# Fitting a helical minibinder to a HEAT repeat protein

How does a small protein hold on to a surface that is part oil and part salt? That was the problem posed by our target, a HEAT repeat protein from Saccharothrix. Its helices presented leucines and valines alongside arginines, aspartates and glutamines, so a partner had to cover hydrophobic patches without stranding charged and polar groups.

The target sequence: MLADIRTGDPQVANQALLELTYDDPDGDWVEPILLEHLAPKYDVRLRLLATTCLGHLARIHGKITRGTVVPTLRTLLSDPVVGGTAQDALDDIDQFAPAEPRARP

The starting binder, 91 residues long: NKKKEKEKKLEEILFIVYAKAMKILILLKRKYRKKAKENGDKKAKIKAEILLGLGDFFTRLYVKAKPSEREKVIDIIIDLFNIVVDFVLNN

Modelled complex:
Amino acid sequence: MLADIRTGDPQVANQALLELTYDDPDGDWVEPILLEHLAPKYDVRLRLLATTCLGHLARIHGKITRGTVVPTLRTLLSDPVVGGTAQDALDDIDQFAPAEPRARP
Amino acid sequence: NKKKEKEKKLEEILFIVYAKAMKILILLKRKYRKKAKENGDKKAKIKAEILLGLGDFFTRLYVKAKPSEREKVIDIIIDLFNIVVDFVLNN
């Protein structure tokens, strides 16, 4: 299993990430796994899916650790491959897991 | 072997098709979300919701495609993308 994740078909690793995101009831446990797979050392297929799944995680659970996840996604906004997906994830986080009621003008 | 090489090529094609489709869906979703907020446009709100749902469906298809299914999934993404995006742009 670990060898498949490291050297195997990116599709196998993507399936694992998607299953964790959709099926694991503990979003706090899944978050750092998704954040790890945003790193440039990972295959672009994994990076894109992990970015997408952070938005899904927020949508599914209605919460996310914004103090960690939002700044990380913002560092990706200028990336030519994942930047649009990072913006989409940020939009979904704002929609489904807002920090607090909007009191500021 | 030939089977493995074909499956690797289809994986690459599937990823390219998926990634390009998603890029366009994301941009259109942002456009219609903005229109919905600015104009109170109920059609734009529905369009954004359709695009969100299609993107989620494509992600599931892409991730769950077995090697033997990749060619079919490519065709489904292209066909459904064209149908839904054409509807959204023209209504």

Every structure and outcome here was computed rather than measured, so experiments might tell a different story. Each step mutated the reference, meaning the best design so far, and was compared with it.

## 1. Arg30Pro

We began in the binder's first helix, where Arg30 rested against target Gln87 and formed a salt bridge with target Asp91. Incorporating Arg30Pro was predicted to reduce affinity sharply. No reliable complex emerged, and the reference stood. Proline probably cost both the arginine's interactions and the regularity of the helix.

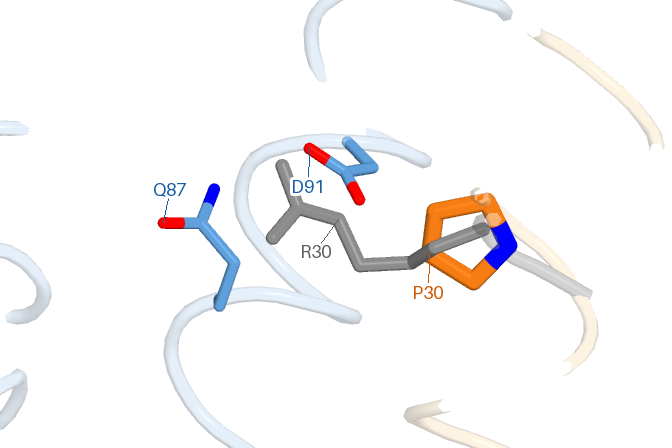
Arg30Pro overlaid on the earlier pose near target Gln87 and Asp91, with the old side chain gray, the new one orange and target residues blue. Each close-up shows one of several predicted models, with close polar atoms joined by dashes; the text goes by what most predictions agree on, which may be fewer bonds.

## 2. Arg30Lys

Arg30Lys gave the same position, facing target Gln87 and Asp91, a different positive group. The computed outcome for engagement was a large loss. The binder found no convincing placement, so arginine stayed. Charge alone seemed insufficient: lysine lacks the reach and the flat guanidinium group that lets arginine grip a carboxylate with two hydrogen bonds.

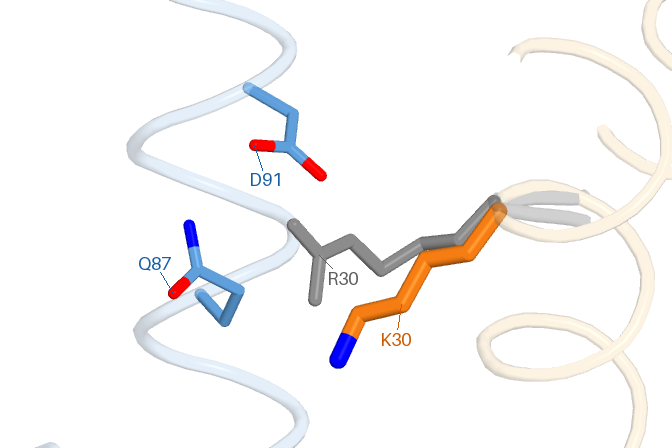
Arg30Lys overlaid on the earlier pose beside target Gln87 and Asp91.

## 3. Arg33Leu + Arg70Tyr

One helical turn along, binder Arg33 paired with target Asp92, while Arg70, in the third helix, grazed target Gln11. In predicted binding, the Arg33Leu + Arg70Tyr variant fell far short of the reference. Its pose was unresolved, and it was dropped. Losing the salt bridge was a plausible cause, though the two mutations could not be separated.

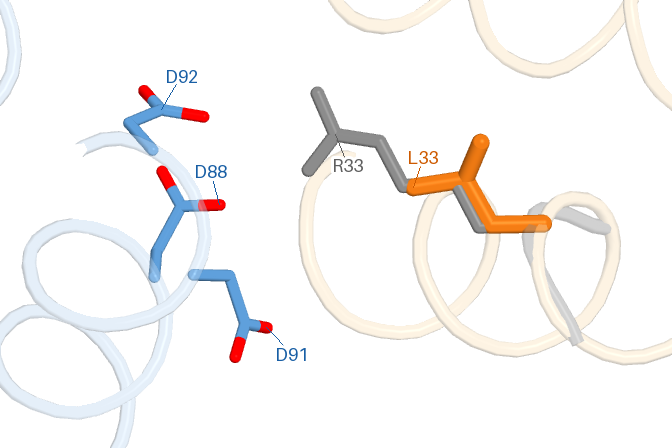
Arg33Leu overlaid on the earlier pose near target Asp88, Asp91 and Asp92.

## 4. Arg60Ile + Val63Leu

In the binder's second helix, Arg60 lay against target Tyr22. Val63 nestled among target Asn14, Gln15, Leu18 and Leu49, its backbone hydrogen-bonded to Gln11. With Arg60Ile + Val63Leu, predicted affinity sank far below the reference. No dependable pose remained, and neither mutation was kept. Leucine may have crowded a snug site, although Arg60Ile could also have contributed.

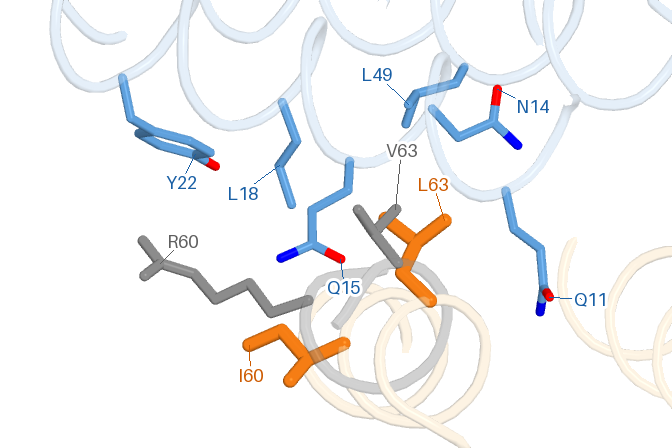
Val63Leu and Arg60Ile with target Gln11, Asn14, Gln15, Leu18, Tyr22 and Leu49.

## 5. Glu11Asp + Lys64Phe

Binder Glu11, in the first helix, leaned on target Arg45 and formed a salt bridge with it. Lys64, in the second, only brushed target Gln11 and Leu18. Glu11Asp + Lys64Phe improved modelled engagement, and the variant became the reference.

Asp11 kept the salt bridge but lost the packing, and binder Phe15 lost touch with target Val44. Meanwhile, Phe64 settled against target Gln15, Leu18 and Glu19, and binder Thr59 also reached Leu18. Covering that leucine with an aromatic ring was an attractive explanation, but neither mutation was tested alone.

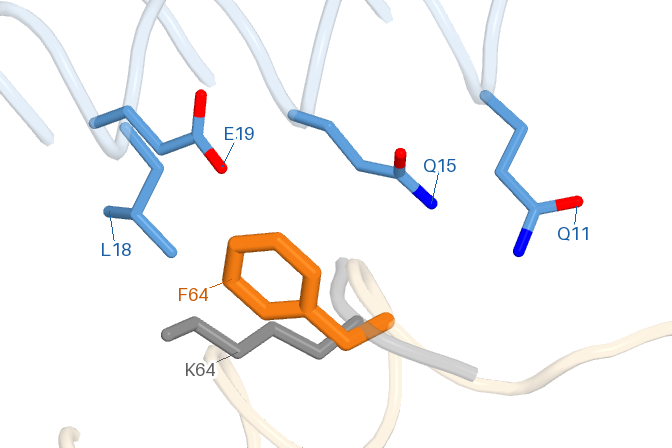
Lys64Phe beside target Gln11, Gln15, Leu18 and Glu19.

## 6. Ala19Leu

Ala19, in the binder's first helix, had no lasting contact with the target. Carrying Ala19Leu, the binder was predicted to bind more readily, and it became the reference. The new leucine met target Leu48, probably burying hydrophobic surface that alanine's methyl group could not reach.

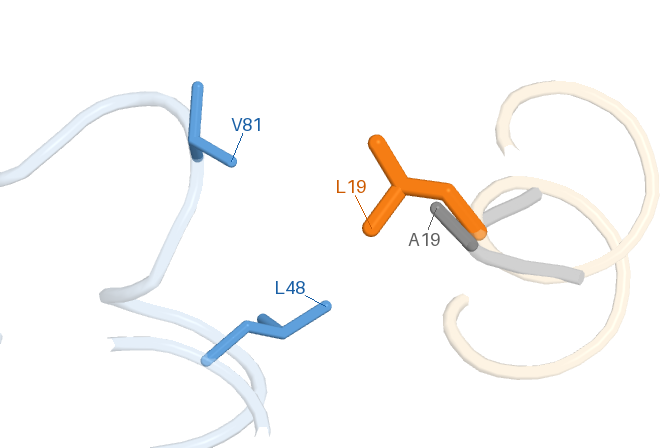
Ala19Leu beside target Leu48 and Val81.

## 7. Lys23Ile + Val63Gln

Binder Lys23, in the first helix, made no persistent target contact. Val63 still sat among target Asn14, Gln15, Leu18 and Leu49, with a backbone hydrogen bond to Gln15. Incorporating Lys23Ile + Val63Gln was expected to cut affinity severely. The complex could not be placed reliably, and the reference held. As in step 4, a longer side chain may have overfilled valine's site, but again a second mutation clouded the verdict.

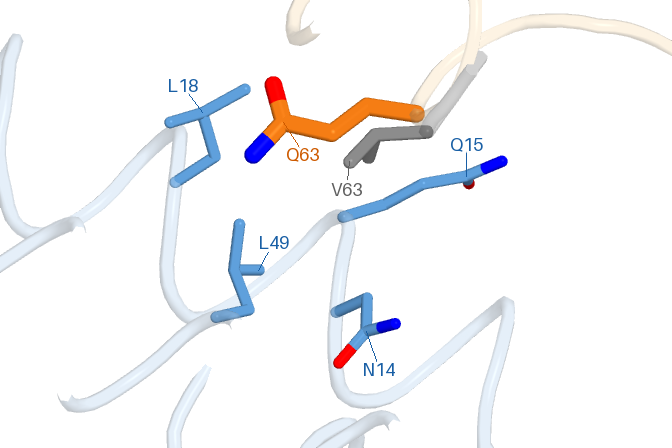
Val63Gln overlaid on the earlier pose among target Asn14, Gln15, Leu18 and Leu49.

## 8. Asp11Glu + Asn39Glu

Binder Asp11 held only its salt bridge to target Arg45, and Asn39, further along the first helix, had no regular partner on the target. The predicted outcome of Asp11Glu + Asn39Glu was an improvement, and both were carried forward.

Glu11 again lay along Arg45, while Glu39 stayed out of contact. Binder Tyr18 gained target Leu48, Leu19 reached target Val81, and Arg33 hydrogen-bonded to target Gln95, although Lys29 lost its bridge to target Asp92. Glutamate's extra methylene may have seated the helix better, but an indirect effect of Glu39 remained possible.

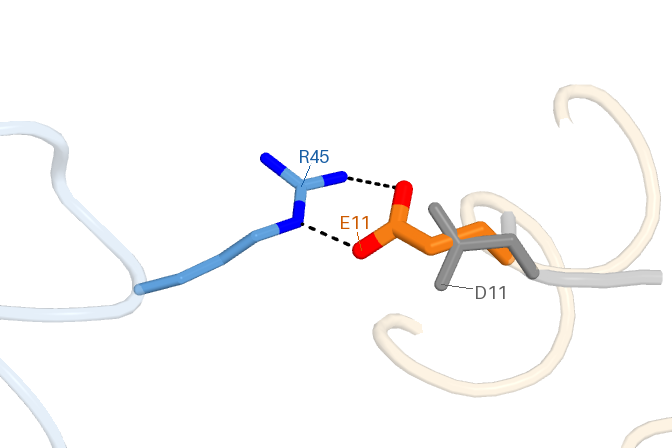
Asp11Glu beside target Arg45.

## 9. Glu11Lys + Thr59Ser

Glu11Lys + Thr59Ser changed the binder's partner for target Arg45, along with a second-helix threonine that skimmed target Leu49 and Thr52. In modelled binding, the variant badly underperformed the reference. It had no trustworthy pose and was discarded. Putting a positive charge opposite arginine probably turned attraction into repulsion, with serine's share unknown.

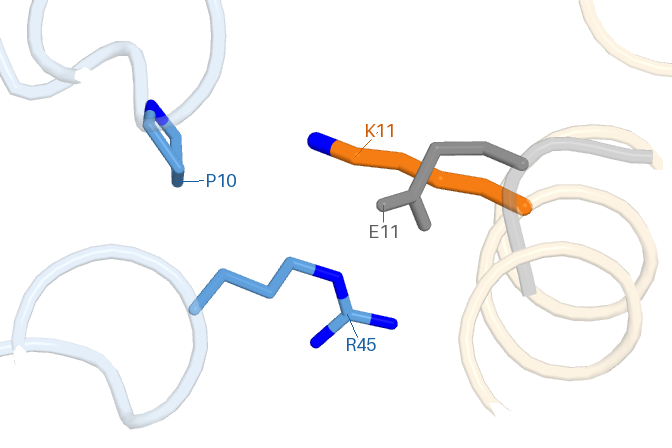
Glu11Lys overlaid on the earlier pose near target Pro10 and Arg45.

## 10. Ile26Leu

Ile26, in the binder's first helix, rested on target Asp88. With Ile26Leu, predicted affinity dropped below the reference, so isoleucine stayed. Leucine actually touched more of the target, namely Gly84, Gln87 and Asp88, but binder Leu19 lost target Val81 and Arg33 lost target Gln95. The altered branching may have nudged the helix, trading contacts elsewhere for local ones.

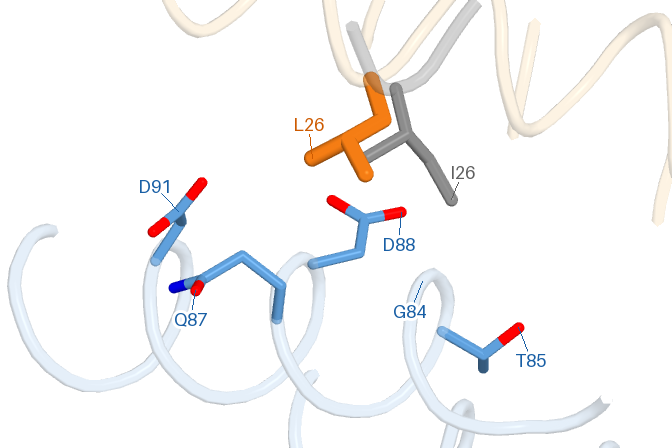
Ile26Leu among target Gly84, Thr85, Gln87, Asp88 and Asp91.

## 11. Phe15Leu + Lys66His

Binder Phe15, in the first helix, spanned target Val44, Arg45 and Leu48, while Lys66, in a loop, just reached target Gln11. Phe15Leu + Lys66His greatly reduced computed engagement and was not kept.

Leu15 scarcely met Leu48, and His66 held no stable contact. Binder Lys29 regained target Asp92, but Glu11, Tyr18 and Leu19 all lost packing. Phenylalanine's shape probably supported this whole patch, although it was not changed alone.

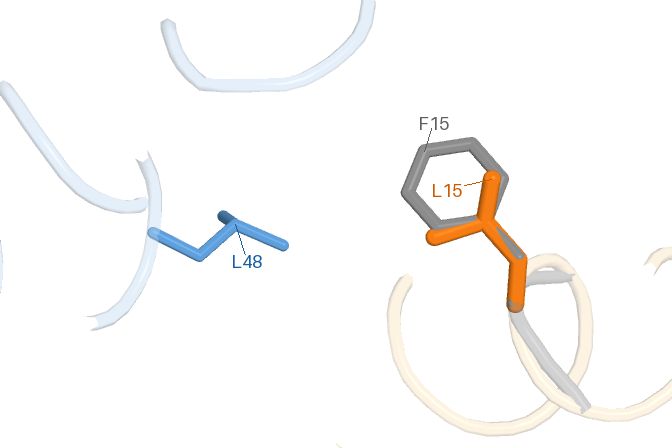
Phe15Leu beside target Leu48, with the old binder overlaid on the new pose.

## 12. Leu19Ile + Asp56Ser

Binder Leu19 covered target Leu48 and Val81. Asp56, in the second helix, formed a hydrogen bond to target His56 and a salt bridge to target Arg59. Carrying Leu19Ile + Asp56Ser, the binder was predicted to bind far less readily. No credible pose was found, and the reference stood. Serine could not replace the charge, and isoleucine may have fitted the hydrophobic patch poorly. Either could have mattered.

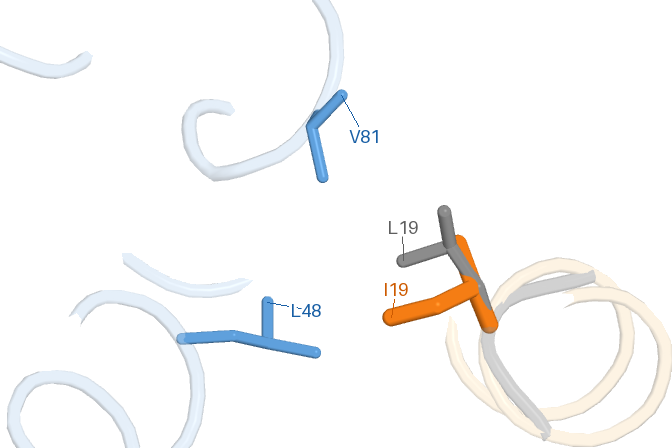
Leu19Ile overlaid on the earlier pose beside target Leu48 and Val81.

## 13. Phe15Trp + Arg30Glu

Binder Phe15 lay across target Val44, Arg45 and Leu48, and Arg30 engaged target Gln87 and Asp91. Incorporating Phe15Trp + Arg30Glu was predicted to weaken binding drastically. The variant lacked a reliable pose and was set aside. Glutamate facing Asp91 was the likely liability, given steps 1 and 2, so tryptophan's own effect remained unknown.

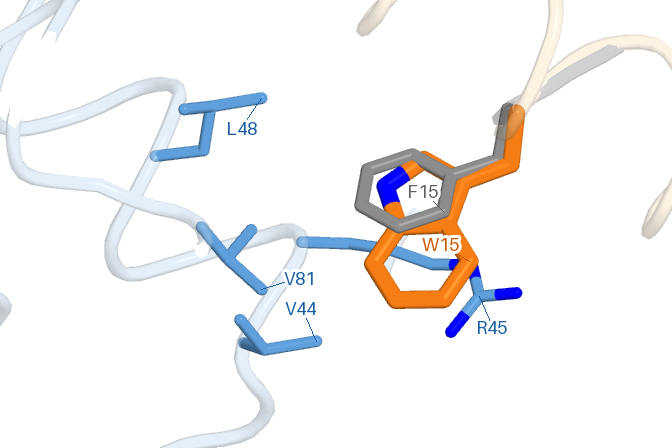
Phe15Trp overlaid on the earlier pose near target Val44, Arg45, Leu48 and Val81.

## 14. Glu11Asp + Tyr62Lys

Binder Glu11 lay paired with target Arg45, while Tyr62, in the second helix, lightly touched target Gln11, Asn14 and Arg45. The modelled outcome of Glu11Asp + Tyr62Lys was a loss, leaving the reference in place.

Asp11 kept only the salt bridge, and Lys62 merely brushed Gln11. Binder Lys29 and Asp56 gained contacts, but Tyr18 and Leu19 came away from the target's hydrophobic patch. Either the shorter acid or the missing ring may have loosened the fit.

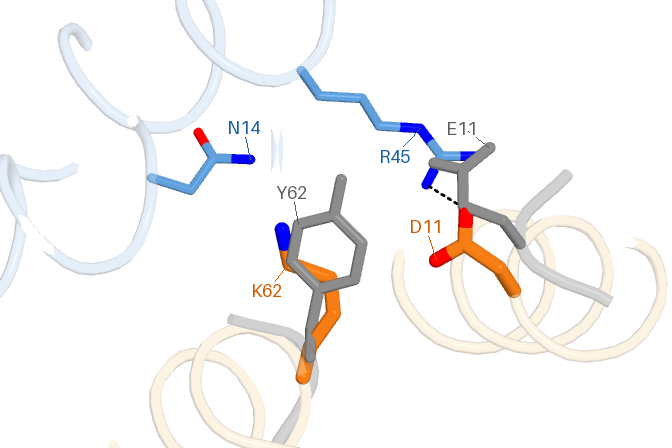
Glu11Asp and Tyr62Lys near target Asn14 and Arg45.

## 15. Glu11Asp + Arg70Lys

Glu11Asp + Arg70Lys shortened the binder's partner for target Arg45 and replaced an arginine now hydrogen-bonded to target Gln11. In predicted binding, this variant trailed the reference and was dropped.

Asp11 retained its salt bridge, but Lys70 only grazed Gln11. Binder Lys29 recovered target Asp92, while Tyr18, Arg33 and Leu52 each lost a contact. Tyr18 had also left target Leu48 in step 14, suggesting that glutamate helped position the helix, though Lys70 could have shared the blame.

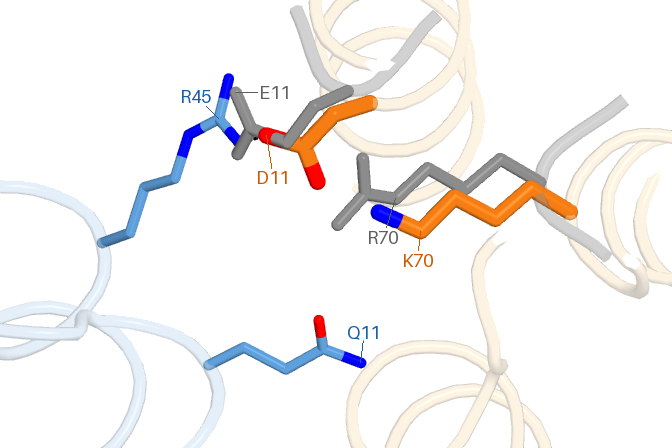
Glu11Asp and Arg70Lys with target Gln11 and Arg45.

## 16. Arg60Tyr

Binder Arg60 by now only skirted target Leu18 and Tyr22. With Arg60Tyr, predicted affinity stayed roughly level, and the reference was retained. Tyrosine made glancing contact with Leu18, while binder Leu52 lost target Phe96 and Asp56 lost target His56. The position seemed peripheral enough to accept a ring without profiting from it.

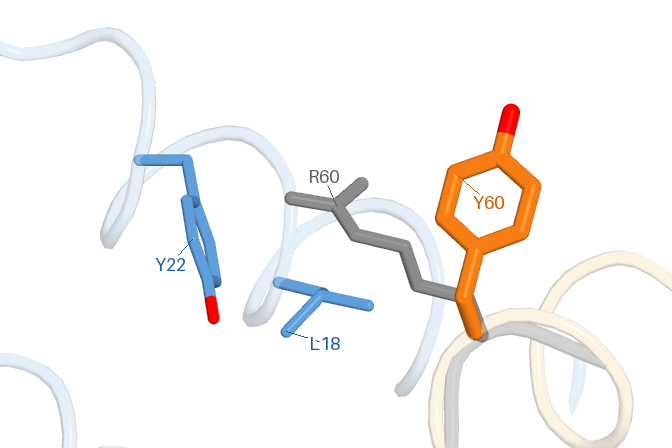
Arg60Tyr near target Leu18 and Tyr22.

## 17. Arg33Gln

Binder Arg33 formed a salt bridge with target Asp92 and a hydrogen bond with target Gln95. Arg33Gln greatly reduced computed engagement. No well-defined complex remained, so arginine stayed. Glutamine can hydrogen-bond, but like leucine in step 3 it is shorter and uncharged, suggesting that this acidic patch needed a long, positive partner.

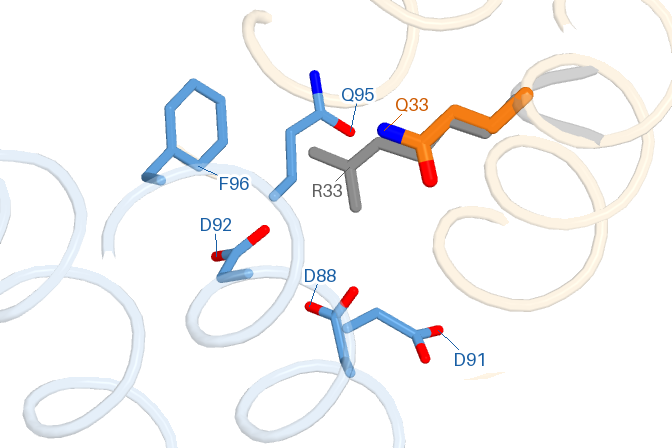
Arg33Gln overlaid on the earlier pose near target Asp88, Asp91, Asp92, Gln95 and Phe96.

## What the target wanted

The best design came from step 8 and differed from the start by Ala19Leu + Asn39Glu + Lys64Phe. It was predicted to bind far better, with a confidently modelled interface.

Its sequence: NKKKEKEKKLEEILFIVYLKAMKILILLKRKYRKKAKEEGDKKAKIKAEILLGLGDFFTRLYVFAKPSEREKVIDIIIDLFNIVVDFVLNN

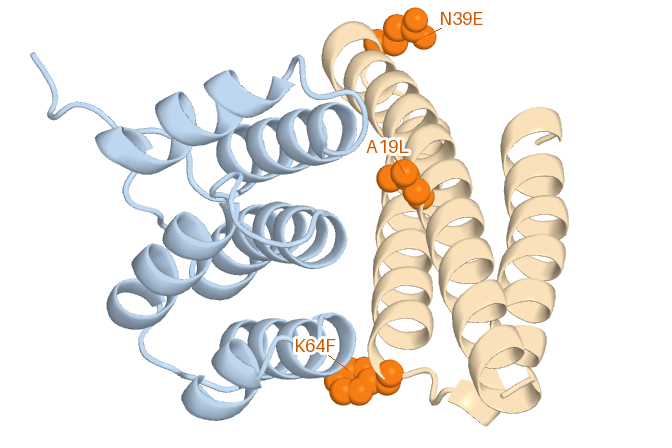
The whole final complex, with the target pale blue, the binder pale orange and side chains that differ from the start as orange spheres.

The predictions favored matching each patch in both chemistry and shape. The target's acidic stretch called for binder Arg30 against Asp91 and Arg33 against Asp92, supported by Lys29 and Ile26 at Asp88. Its basic residues were best met by acids: binder Glu11 at Arg45 and Asp56 at Arg59.

Hydrophobic coverage came from binder Phe15, Tyr18 and Leu19 around target Leu48, and from Leu52 against target Phe96. Near target Leu18, the favored pair was a compact Val63 and an aromatic Phe64, with binder Arg70 and nearby backbone hydrogen-bonding to target Gln11.

The predictions argued most clearly against replacing Arg30 or Arg33. Paired mutations also cautioned against placing like charges face to face, shrinking Phe15 or enlarging Val63. Even Arg30Lys and Ile26Leu lowered predicted binding, so a similar side chain was no guarantee of a similar fit.